The target was a DUF3297 family protein from Sphingomonadaceae.

Target sequence, possibly one domain of the protein: MADKKPLPDRLSLDPRSPHFDNEVLQHGVGIRFNGKEKINVEEYCISEGWIRMAVGKSRDRHGNPMTIKMNGAVEPFYEGDEKGPGEDAEA

Starting nanobody, numbered sequentially along the chain: QVQLVESGGGLVQAGDSLRVSCAGSGFGSNFRTVGWFRQAPGKEREFVASIALLAGTYYADSVRGRFTISRDNAESMMYLQMNSLKPEDTAVYYCAATTASYVDPYDPDDYDYWGQGTQVTVSS

Co-folded model of the target and the binder:
């Protein structure tokens, strides 16, 4: 198994962000927010407890996606390590 | 240049498994969402499965539990493992991708890049 570094406290898809980390993103990262998987996430922060989501196809005048910030419990995971709502059904 | 190339299609019998692959020079941080669509003769292209960089996976109800999508961004590969194949799964399977921040995973118009397709034929 390839070793993956621990998922960071904060991660952004924006290559200009100091929180962008292509090495982490190469492995595929899912987000559980308040116990549910979310799509269209642009950035998360575990310690501050939020995600930033794209809210449609609109972009601002600088070409950045239009987003909203939602506060809640954030649990990122590597897609290859686990899937689903968090109940382990180990037989 | 962005190129998506499918492989792994073929002729199998009902109940068999088959794995199709998609190679592409953008599966890292450039493609935020990648997926599989299929098109049977005389039918519209339909969604099969998708996987995003920062979000989980989605499956069409007709394949849930039988098909598994995965991606290996380091190797620029996406895979679709198809188990318990049925004649109704016969179609050309297309790899698709987008760099867009917002995607309706079910809508083929939201995907910007497409492969040429690989034929999967399931005989009864």
């Amino acid at each position: 198994m390839a070793d993956k570094k621990p998922l960071p406290d904060r991660l952004s898809l924006d290559p200009r962000s100091p929180h962008f980390d292509n090495e982490v993103l190469q492995h595929g990262v899912g987000i559980r927010f308040n116990g549910k998987e979310k799509i269209n996430v642009e950035e998360y922060c575990i310690s501050e407890g939020w995600i930033r989501m794209a809210v449609g196809k609109s972009r601002d005048r600088h070409g950045n996606p239009m987003t909203i910030k939602m506060n809640g419990a954030v649990e990122p995971f590597y897609e290859g390590d686990e899937k689903g709502p968090g109940e382990d059904a180990e037989a | 240049q962005v190129q998506l190339v499918e492989s792994g299609g073929g002729l199998v019998q009902a109940g068999d498994s088959l794995r199709v692959s998609c190679a592409g020079s953008g599966f890292g941080s450039n493609f935020r969402t990648v997926g599989w669509f299929r098109q049977a003769p005389g039918k519209e292209r339909e969604f099969v499965a998708s996987i995003a960089l920062l979000a989980g996976t989605y499956y069409a109800d007709s394949v849930r539990g039988r098909f598994t999508i995965s991606r290996d961004n380091a190797e620029s590969m996406m895979y679709l493992q198809m188990n318990s194949l049925k004649p109704e799964d016969t179609a050309v399977y297309y790899c698709a991708a987008t760099t867009a921040s917002y995607v309706d995973p079910y809508d083929p118009d939201d995907y910007d890049y497409w492969g040429q397709g690989t034929q999967v034929t399931v005989s009864s």

All structures and effects on binding described here were computed, not measured.

## Mutant 1: positions 55 and 58

Ala55→Ser and Tyr58→Phe changed the binder's CDR2 loop. The starting design could not be reliably placed on the target, so the old contacts were unknown. On the prediction, this mutant may well have bound more tightly than the start, and it became the running best.

Ser55 formed a backbone-to-backbone hydrogen bond with target Val29 and also bonded to the backbone of target Asn40. Both new residues rested against target Ile39. Pairing with a target strand probably helped settle the loop, though neither mutation was tested alone.

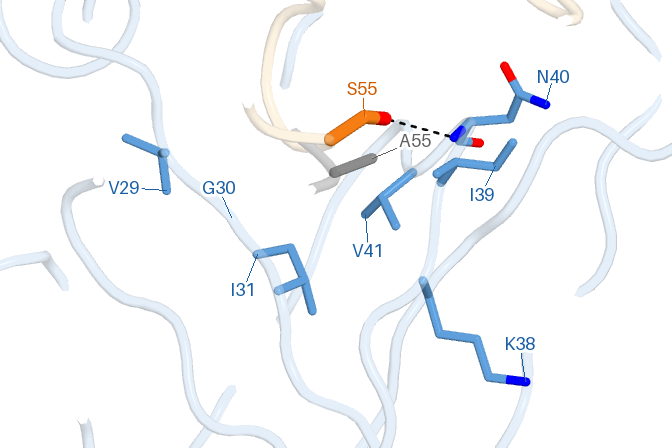
Ala55→Ser near target Val29, Ile39 and Asn40, with the old side chain gray, the new one orange and target residues blue. Dashes in these pictures mark polar contacts in a single prediction; only those that persist from model to model count as bonds in the text.

## Mutant 2: positions 30 and 52

Asn30→Ser replaced a CDR1 residue with no lasting target contact, and Ala52→Phe a CDR2 residue that only grazed target Val29. With these mutations, predicted binding went up sharply, and both were carried forward.

Ser30 remained unengaged, while Phe52 lay against target Ile39 and Asn40. The backbone pairing shifted: binder Leu53 replaced Gly56 as a partner of target Val29, and binder Ser55 added a bond to target Ile31. Binder Ile51 reached target Glu79, while binder Leu54 left target Leu11 and Leu25. The added ring may have reseated the loop, but a contribution from Ser30 could not be excluded.

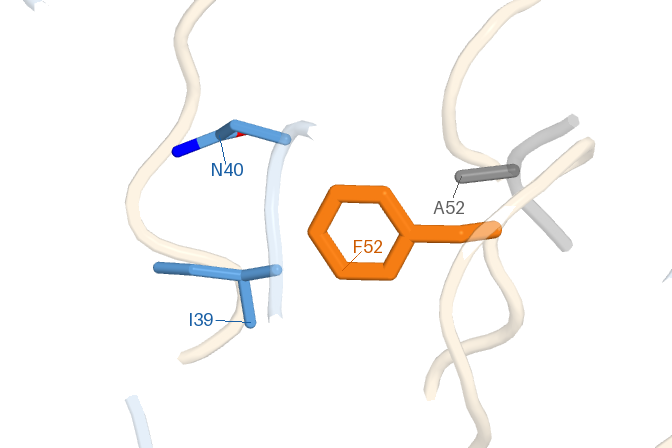
Ala52→Phe beside target Ile39 and Asn40.

## Mutant 3: positions 101 and 105

Ser101→Tyr and Pro105→Val were evaluated in CDR3. Ser101 had hydrogen-bonded to target Glu42 and touched target Pro65, and Pro105 had rested on target Ile39. This binder was predicted to bind far more weakly than the running best.

Tyr101 contacted target Arg59 and Pro65 but lost the Glu42 bond, and Val105 only skimmed Ile39. Binder Gly56 regained its bond to target Val29, while framework Arg71 and Asp72 left target His27. A looser hold on Glu42 and Ile39 was the likely cost.

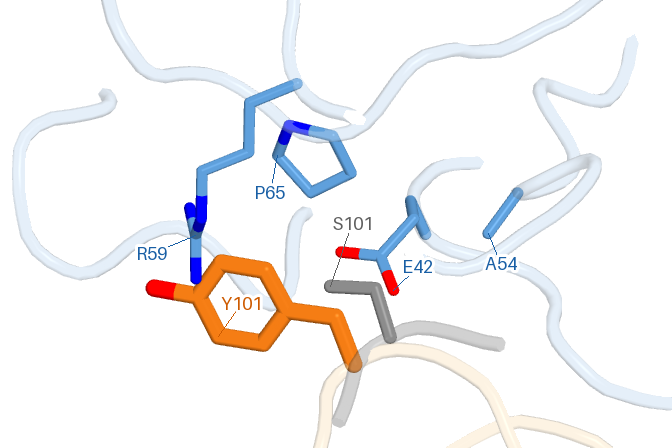
Ser101→Tyr among target Glu42, Arg59 and Pro65.

## Mutant 4: positions 54 and 55

Leu54→Tyr and Ser55→Tyr changed the middle of CDR2. Leu54 had sat in a hydrophobic patch of target Leu13, Val29, Ile31, Val41 and Tyr44, and Ser55 had bonded to the target backbone at Val29, Ile31, Asn40 and Val41. When both were applied, computed binding fell steeply.

No dependable complex emerged. This closely fitted stretch probably lacked room for the aromatic rings.

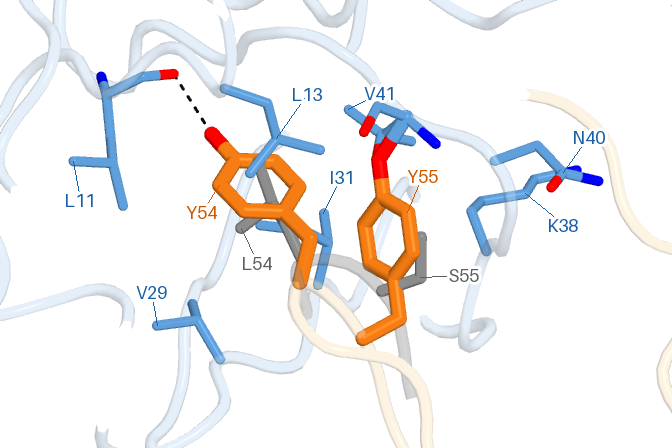
Leu54→Tyr and Ser55→Tyr with target Leu13, Val29, Ile31 and Val41.

## Mutant 5: positions 54 and 56

Leu54→Ile reshaped the binder residue in the hydrophobic patch, and Gly56→Lys replaced a glycine that brushed target Val29, Gly30, Glu37, Lys38 and Glu79. Taken as a pair, they were expected to leave the binder far less tightly bound than the running best.

The mutant's placement was uncertain. Isoleucine branches closer to the backbone than leucine and may have fitted poorly, or lysine may have crowded the strands.

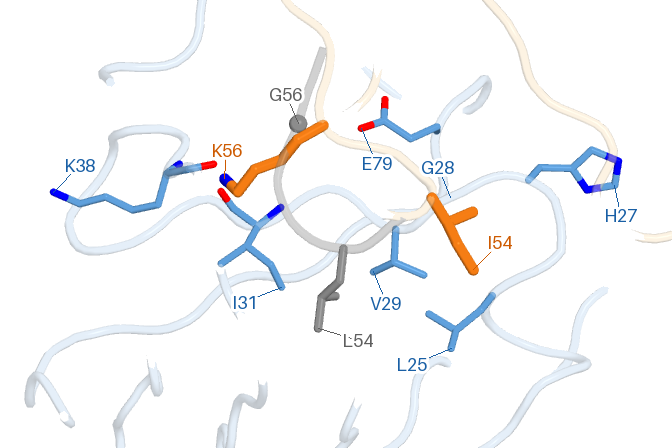
Leu54→Ile and Gly56→Lys laid onto the earlier design's pose, near target Val29, Ile31, Lys38 and Glu79.

## Mutant 6: positions 29 and 32

Ser29→Gly and Arg32→Ile altered CDR1. Ser29 had touched target Phe20, while Arg32 had leaned on target Leu13 and formed a salt bridge with target Glu42. Making these mutations sent predicted binding far down.

Ile32 kept Leu13 but could not pair with Glu42, and Gly29 disengaged. Binder Leu54 gained target Leu25, but CDR2 lost the contacts of Ile51, Phe52 and Leu53 with target Glu79, Asn40 and Val29, respectively. The salt bridge may have helped steady that neighboring loop.

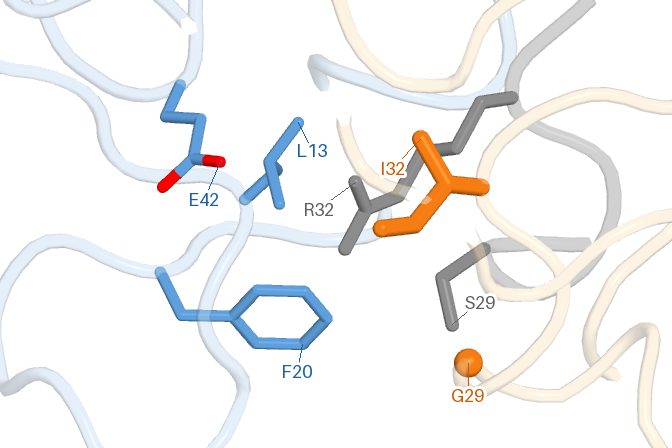
Arg32→Ile and Ser29→Gly with target Leu13, Phe20 and Glu42.

## Mutant 7: positions 53 and 55

Leu53→His and Ser55→His were evaluated in CDR2. Both old residues had paired with the backbone of target Val29, and Leu53 had also contacted target Leu13 and Leu25. The modelled binding was much weaker than the running best's.

No clear binding mode remained. Histidine can make the same backbone bonds, so its polarity at 53 or its bulk at 55 was the likelier cause.

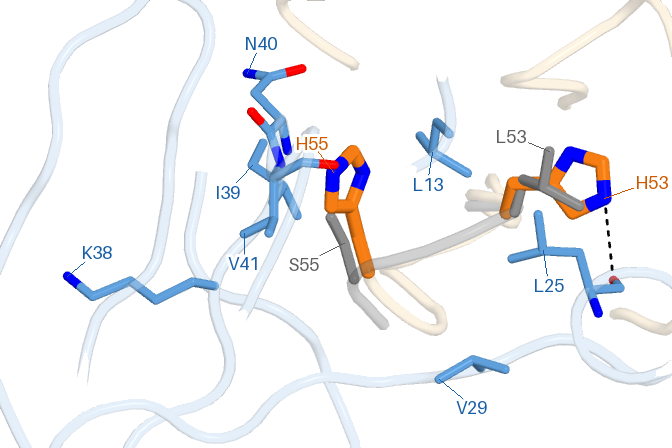
Leu53→His and Ser55→His near target Leu13, Leu25, Val29 and Ile39.

## Mutant 8: positions 51 and 55

Ile51→Arg replaced a binder residue touching target Glu79, and Ser55→Leu replaced the serine bonded to the target backbone. Once these were applied, predicted binding dropped a long way.

The complex was too uncertain to show whether arginine paired with Glu79. Leucine, larger than serine and without a hydroxyl, may have disrupted the hydrogen bonding at 55.

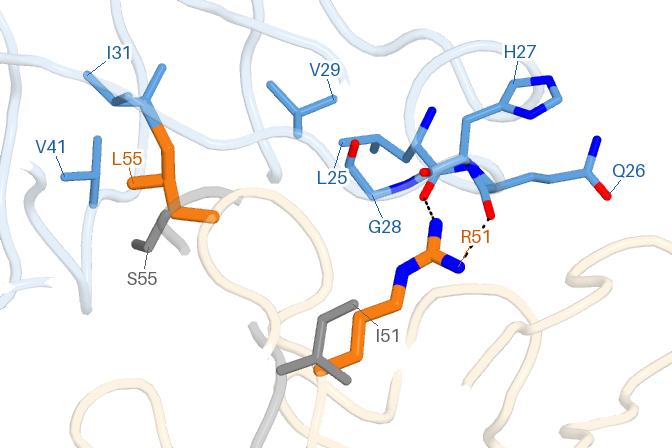
Ile51→Arg and Ser55→Leu near target His27, Val29, Ile31 and Val41.

## Mutant 9: positions 32 and 54

Arg32→Gly removed the binder side chain paired with target Glu42, and Leu54→Phe enlarged the one in the hydrophobic patch. As modelled, this mutant bound far less tightly than the running best.

It found no convincing position on the target. The missing charge, an oversized ring in the patch, or both could have been responsible.

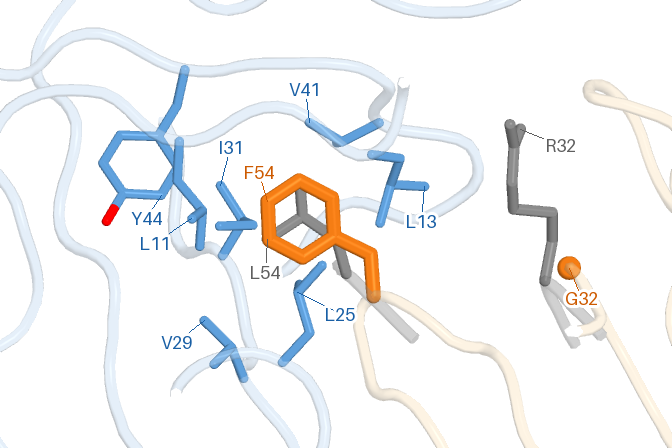
Leu54→Phe and Arg32→Gly with target Leu13, Val29, Ile31 and Tyr44.

## Mutant 10: positions 32 and 58

Arg32→Asp reversed the binder's charge facing target Glu42, and Phe58→Lys replaced a ring lying against target Ile39 and Ala89. With both in place, computed binding went down heavily.

Asp32 sat close to the equally negative Glu42, and Lys58 hardly reached Ile39. Binder Gly56 bonded to target Val29 again, but binder Ser55 lost its bond to target Ile31, and binder Ser29 left target Phe20. Charge repulsion and poorer hydrophobic cover probably both contributed.

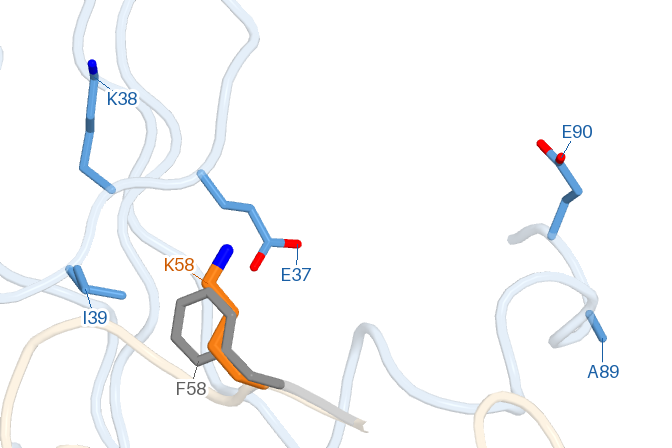
Phe58→Lys beside target Glu37, Ile39 and Ala89.

## Mutant 11: positions 32 and 101

Arg32→Tyr and Ser101→Arg were evaluated together, changing binder residues that had each engaged target Glu42. This binder was expected to bind much more weakly than the running best.

Tyr32 kept only target Leu13, while Arg101 took up a salt bridge with Glu42 and touched target Pro65. Binder Leu54 gained target Leu25, but the contacts of binder Ser29 with target Phe20 and of the framework with target His27 disappeared. A salt bridge from CDR3 apparently could not substitute for the one from CDR1.

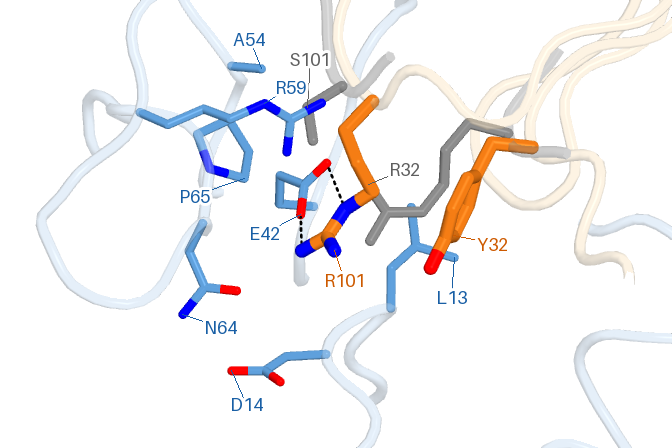
Ser101→Arg and Arg32→Tyr around target Leu13, Glu42 and Pro65.

## Mutant 12: positions 55 and 110

Ser55→Asp put a charge where the binder bonded to the target backbone, and Asp110→Gln neutralized the CDR3 partner of target Lys57. When they were applied, predicted binding declined greatly.

No contacts could be assigned with confidence. Aspartate is a poor partner for backbone carbonyls and glutamine cannot form a salt bridge, so either mutation might have been to blame.

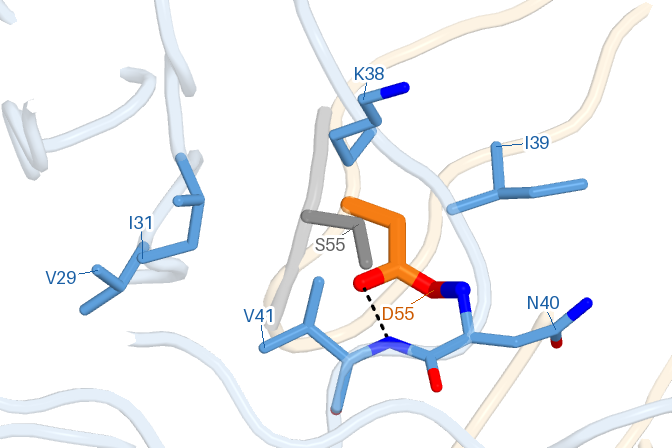
Ser55→Asp among target Val29, Ile31, Asn40 and Val41.

## Mutant 13: positions 56 and 101

Gly56→Asp changed the binder glycine near target Glu37 and Glu79, and Ser101→Met removed the hydroxyl facing target Glu42. Taken together, they gave a mutant predicted to hold the target far less tightly than the running best.

Its orientation was unresolved. Methionine is a poor hydrogen-bond partner, and since the Lys56 mutant had also fared badly, space at 56 may have mattered more than the sign of the charge.

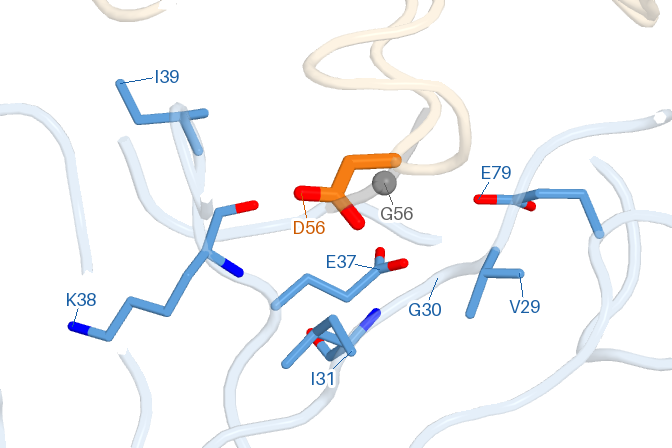
Gly56→Asp laid onto the earlier design's pose, near target Gly30, Glu37, Lys38 and Glu79.

## Mutant 14: positions 101 and 105

Ser101→His changed the CDR3 residue contacting target Glu42 and Pro65, and Pro105→Tyr the one resting on target Ile39. With these mutations, predicted binding went up, and the mutant became the running best.

His101 preserved both the Glu42 hydrogen bond and the Pro65 contact, and Tyr105 lay against Ile39. Binder Phe58 also reached target Glu37. Unlike Tyr101 and Val105, these side chains kept the existing interactions, and they probably added contact surface. Their separate contributions were unknown.

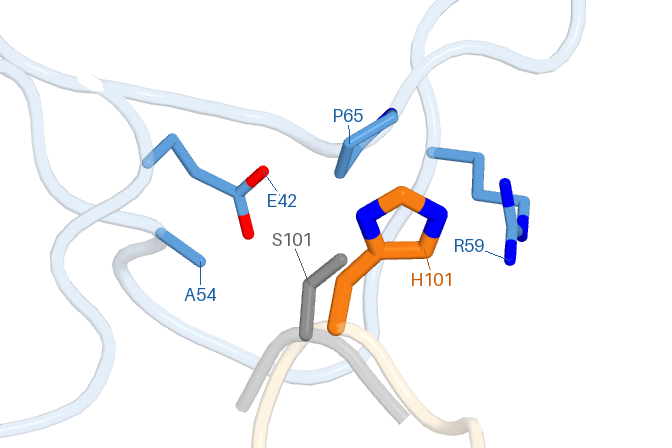
Ser101→His with target Glu42, Arg59 and Pro65.

## Mutant 15: positions 54 and 102

Leu54→Glu and Tyr102→Val were evaluated on that binder. Leu54 had occupied the hydrophobic patch, and Tyr102 had spread across target Asn40, Ala54, Val55, Gly56 and Lys57. Computed binding was far weaker than the running best's.

The binder had no well-defined position. Burying a carboxylate in the patch would be costly, and valine was probably too short to cover the tyrosine's surface.

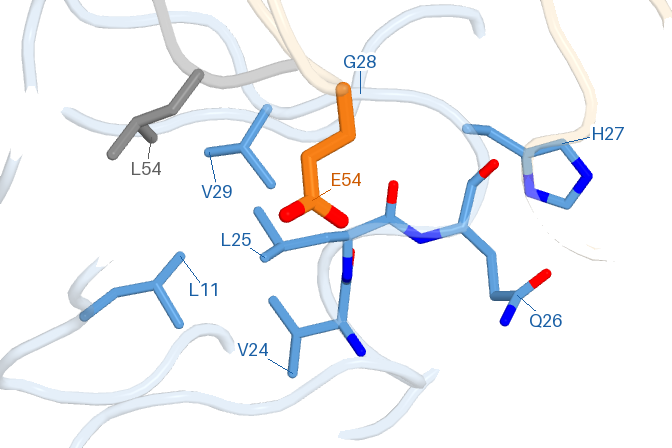
Leu54→Glu laid onto the earlier design's pose, near target Leu11, Leu25 and Val29.

## Mutant 16: positions 52 and 102

Phe52→Glu replaced the binder ring on target Ile39 and Asn40, and Tyr102→Arg the ring spanning target Asn40 and Ala54 through Lys57. Once both were applied, modelled binding plunged.

No trustworthy complex formed. Lost aromatic packing was a plausible cause, perhaps compounded by repulsion between the new arginine and Lys57.

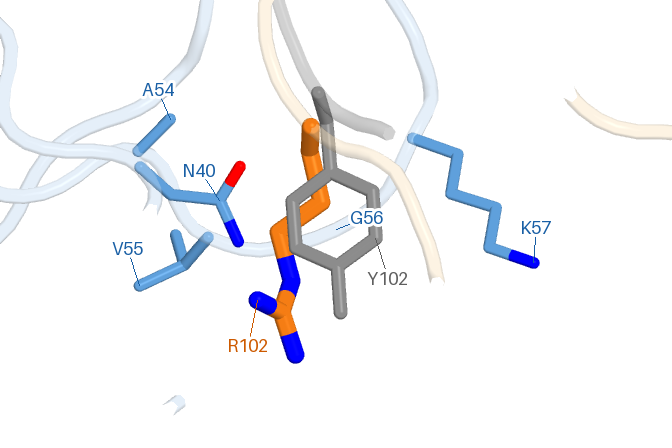
Tyr102→Arg beside target Asn40, Val55 and Lys57.

## Mutant 17: positions 103 and 110

Val103→Phe and Asp110→His altered CDR3, where Val103 had made a backbone hydrogen bond to target Asn40 and Asp110 a salt bridge with target Lys57. By prediction, this mutant bound far less tightly than the running best.

Its contacts were indeterminate. Histidine could not supply the negative charge, and phenylalanine may have distorted the loop.

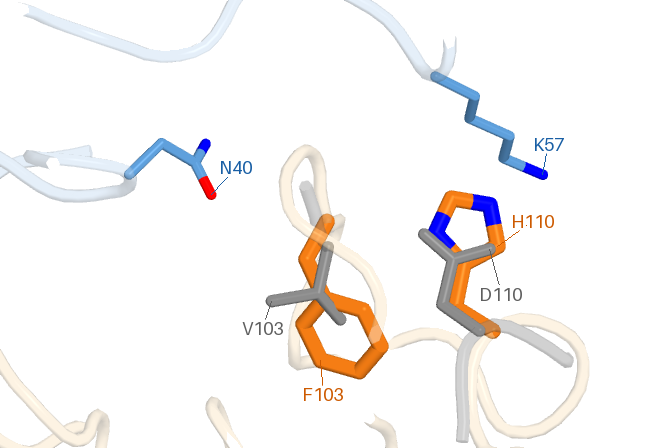
Val103→Phe and Asp110→His with target Asn40 and Lys57.

## Mutant 18: positions 54 and 103

Leu54→Trp changed the binder residue in the hydrophobic patch, and Val103→Glu the one whose backbone bonded to target Asn40. Making both brought predicted binding down sharply.

The binder could not be placed reliably. Tryptophan may have overfilled the patch, consistent with a preference for leucine's shape, though the new glutamate could also have contributed.

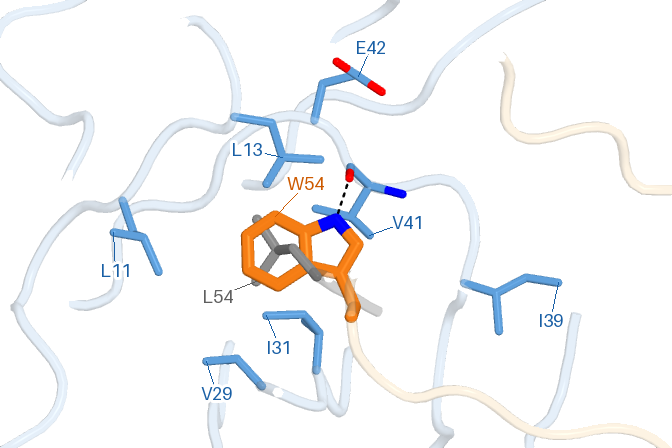
Leu54→Trp among target Leu13, Val29, Ile31 and Val41.

## The resulting design

Mutant 14 was the best overall, with predicted binding far stronger than the start's. It carried Asn30→Ser, Ala52→Phe, Ala55→Ser, Tyr58→Phe, Ser101→His and Pro105→Tyr.

Final sequence: QVQLVESGGGLVQAGDSLRVSCAGSGFGSSFRTVGWFRQAPGKEREFVASIFLLSGTFYADSVRGRFTISRDNAESMMYLQMNSLKPEDTAVYYCAATTAHYVDYYDPDDYDYWGQGTQVTVSS

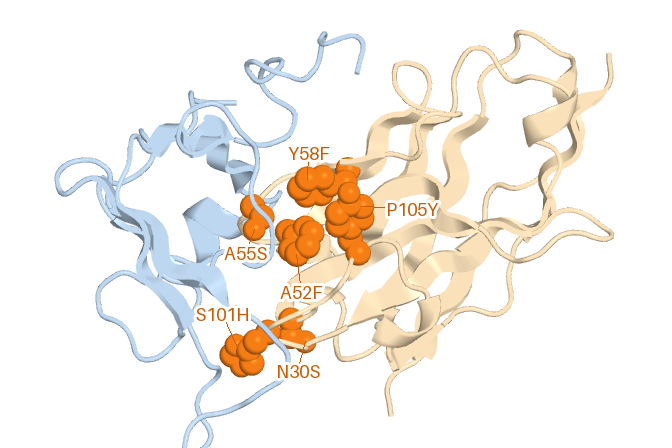
The final complex, with the target pale blue, the binder pale orange and side chains that differ from the start as orange spheres.

## What the predictions favored

Because mutations came in pairs, preferences at single positions remained inferences. The predictions favored a CDR2 paired with the target strand at Val29 and Ile31, using hydrophobic Leu53, Leu54 in the hydrophobic patch, a small hydroxyl side chain at 55 and glycine at 56. They also favored aromatic binder residues at 52, 58 and 105 around target Ile39, and at 102 against target Asn40 and Ala54 through Lys57.

Target Glu42 was best served by binder Arg32 plus a hydrogen-bond donor at 101, histidine in the best design, and target Lys57 by binder Asp110. The backbone of binder Val103 held target Asn40. Framework residues 71 to 74 met target Leu25 through His27 but were never varied.

The predictions disfavored mutants that replaced binder Leu54, put bulk or charge at 55 or 56, removed the rings at 52, 58 or 102, or gave up the salt bridges from 32 and 110.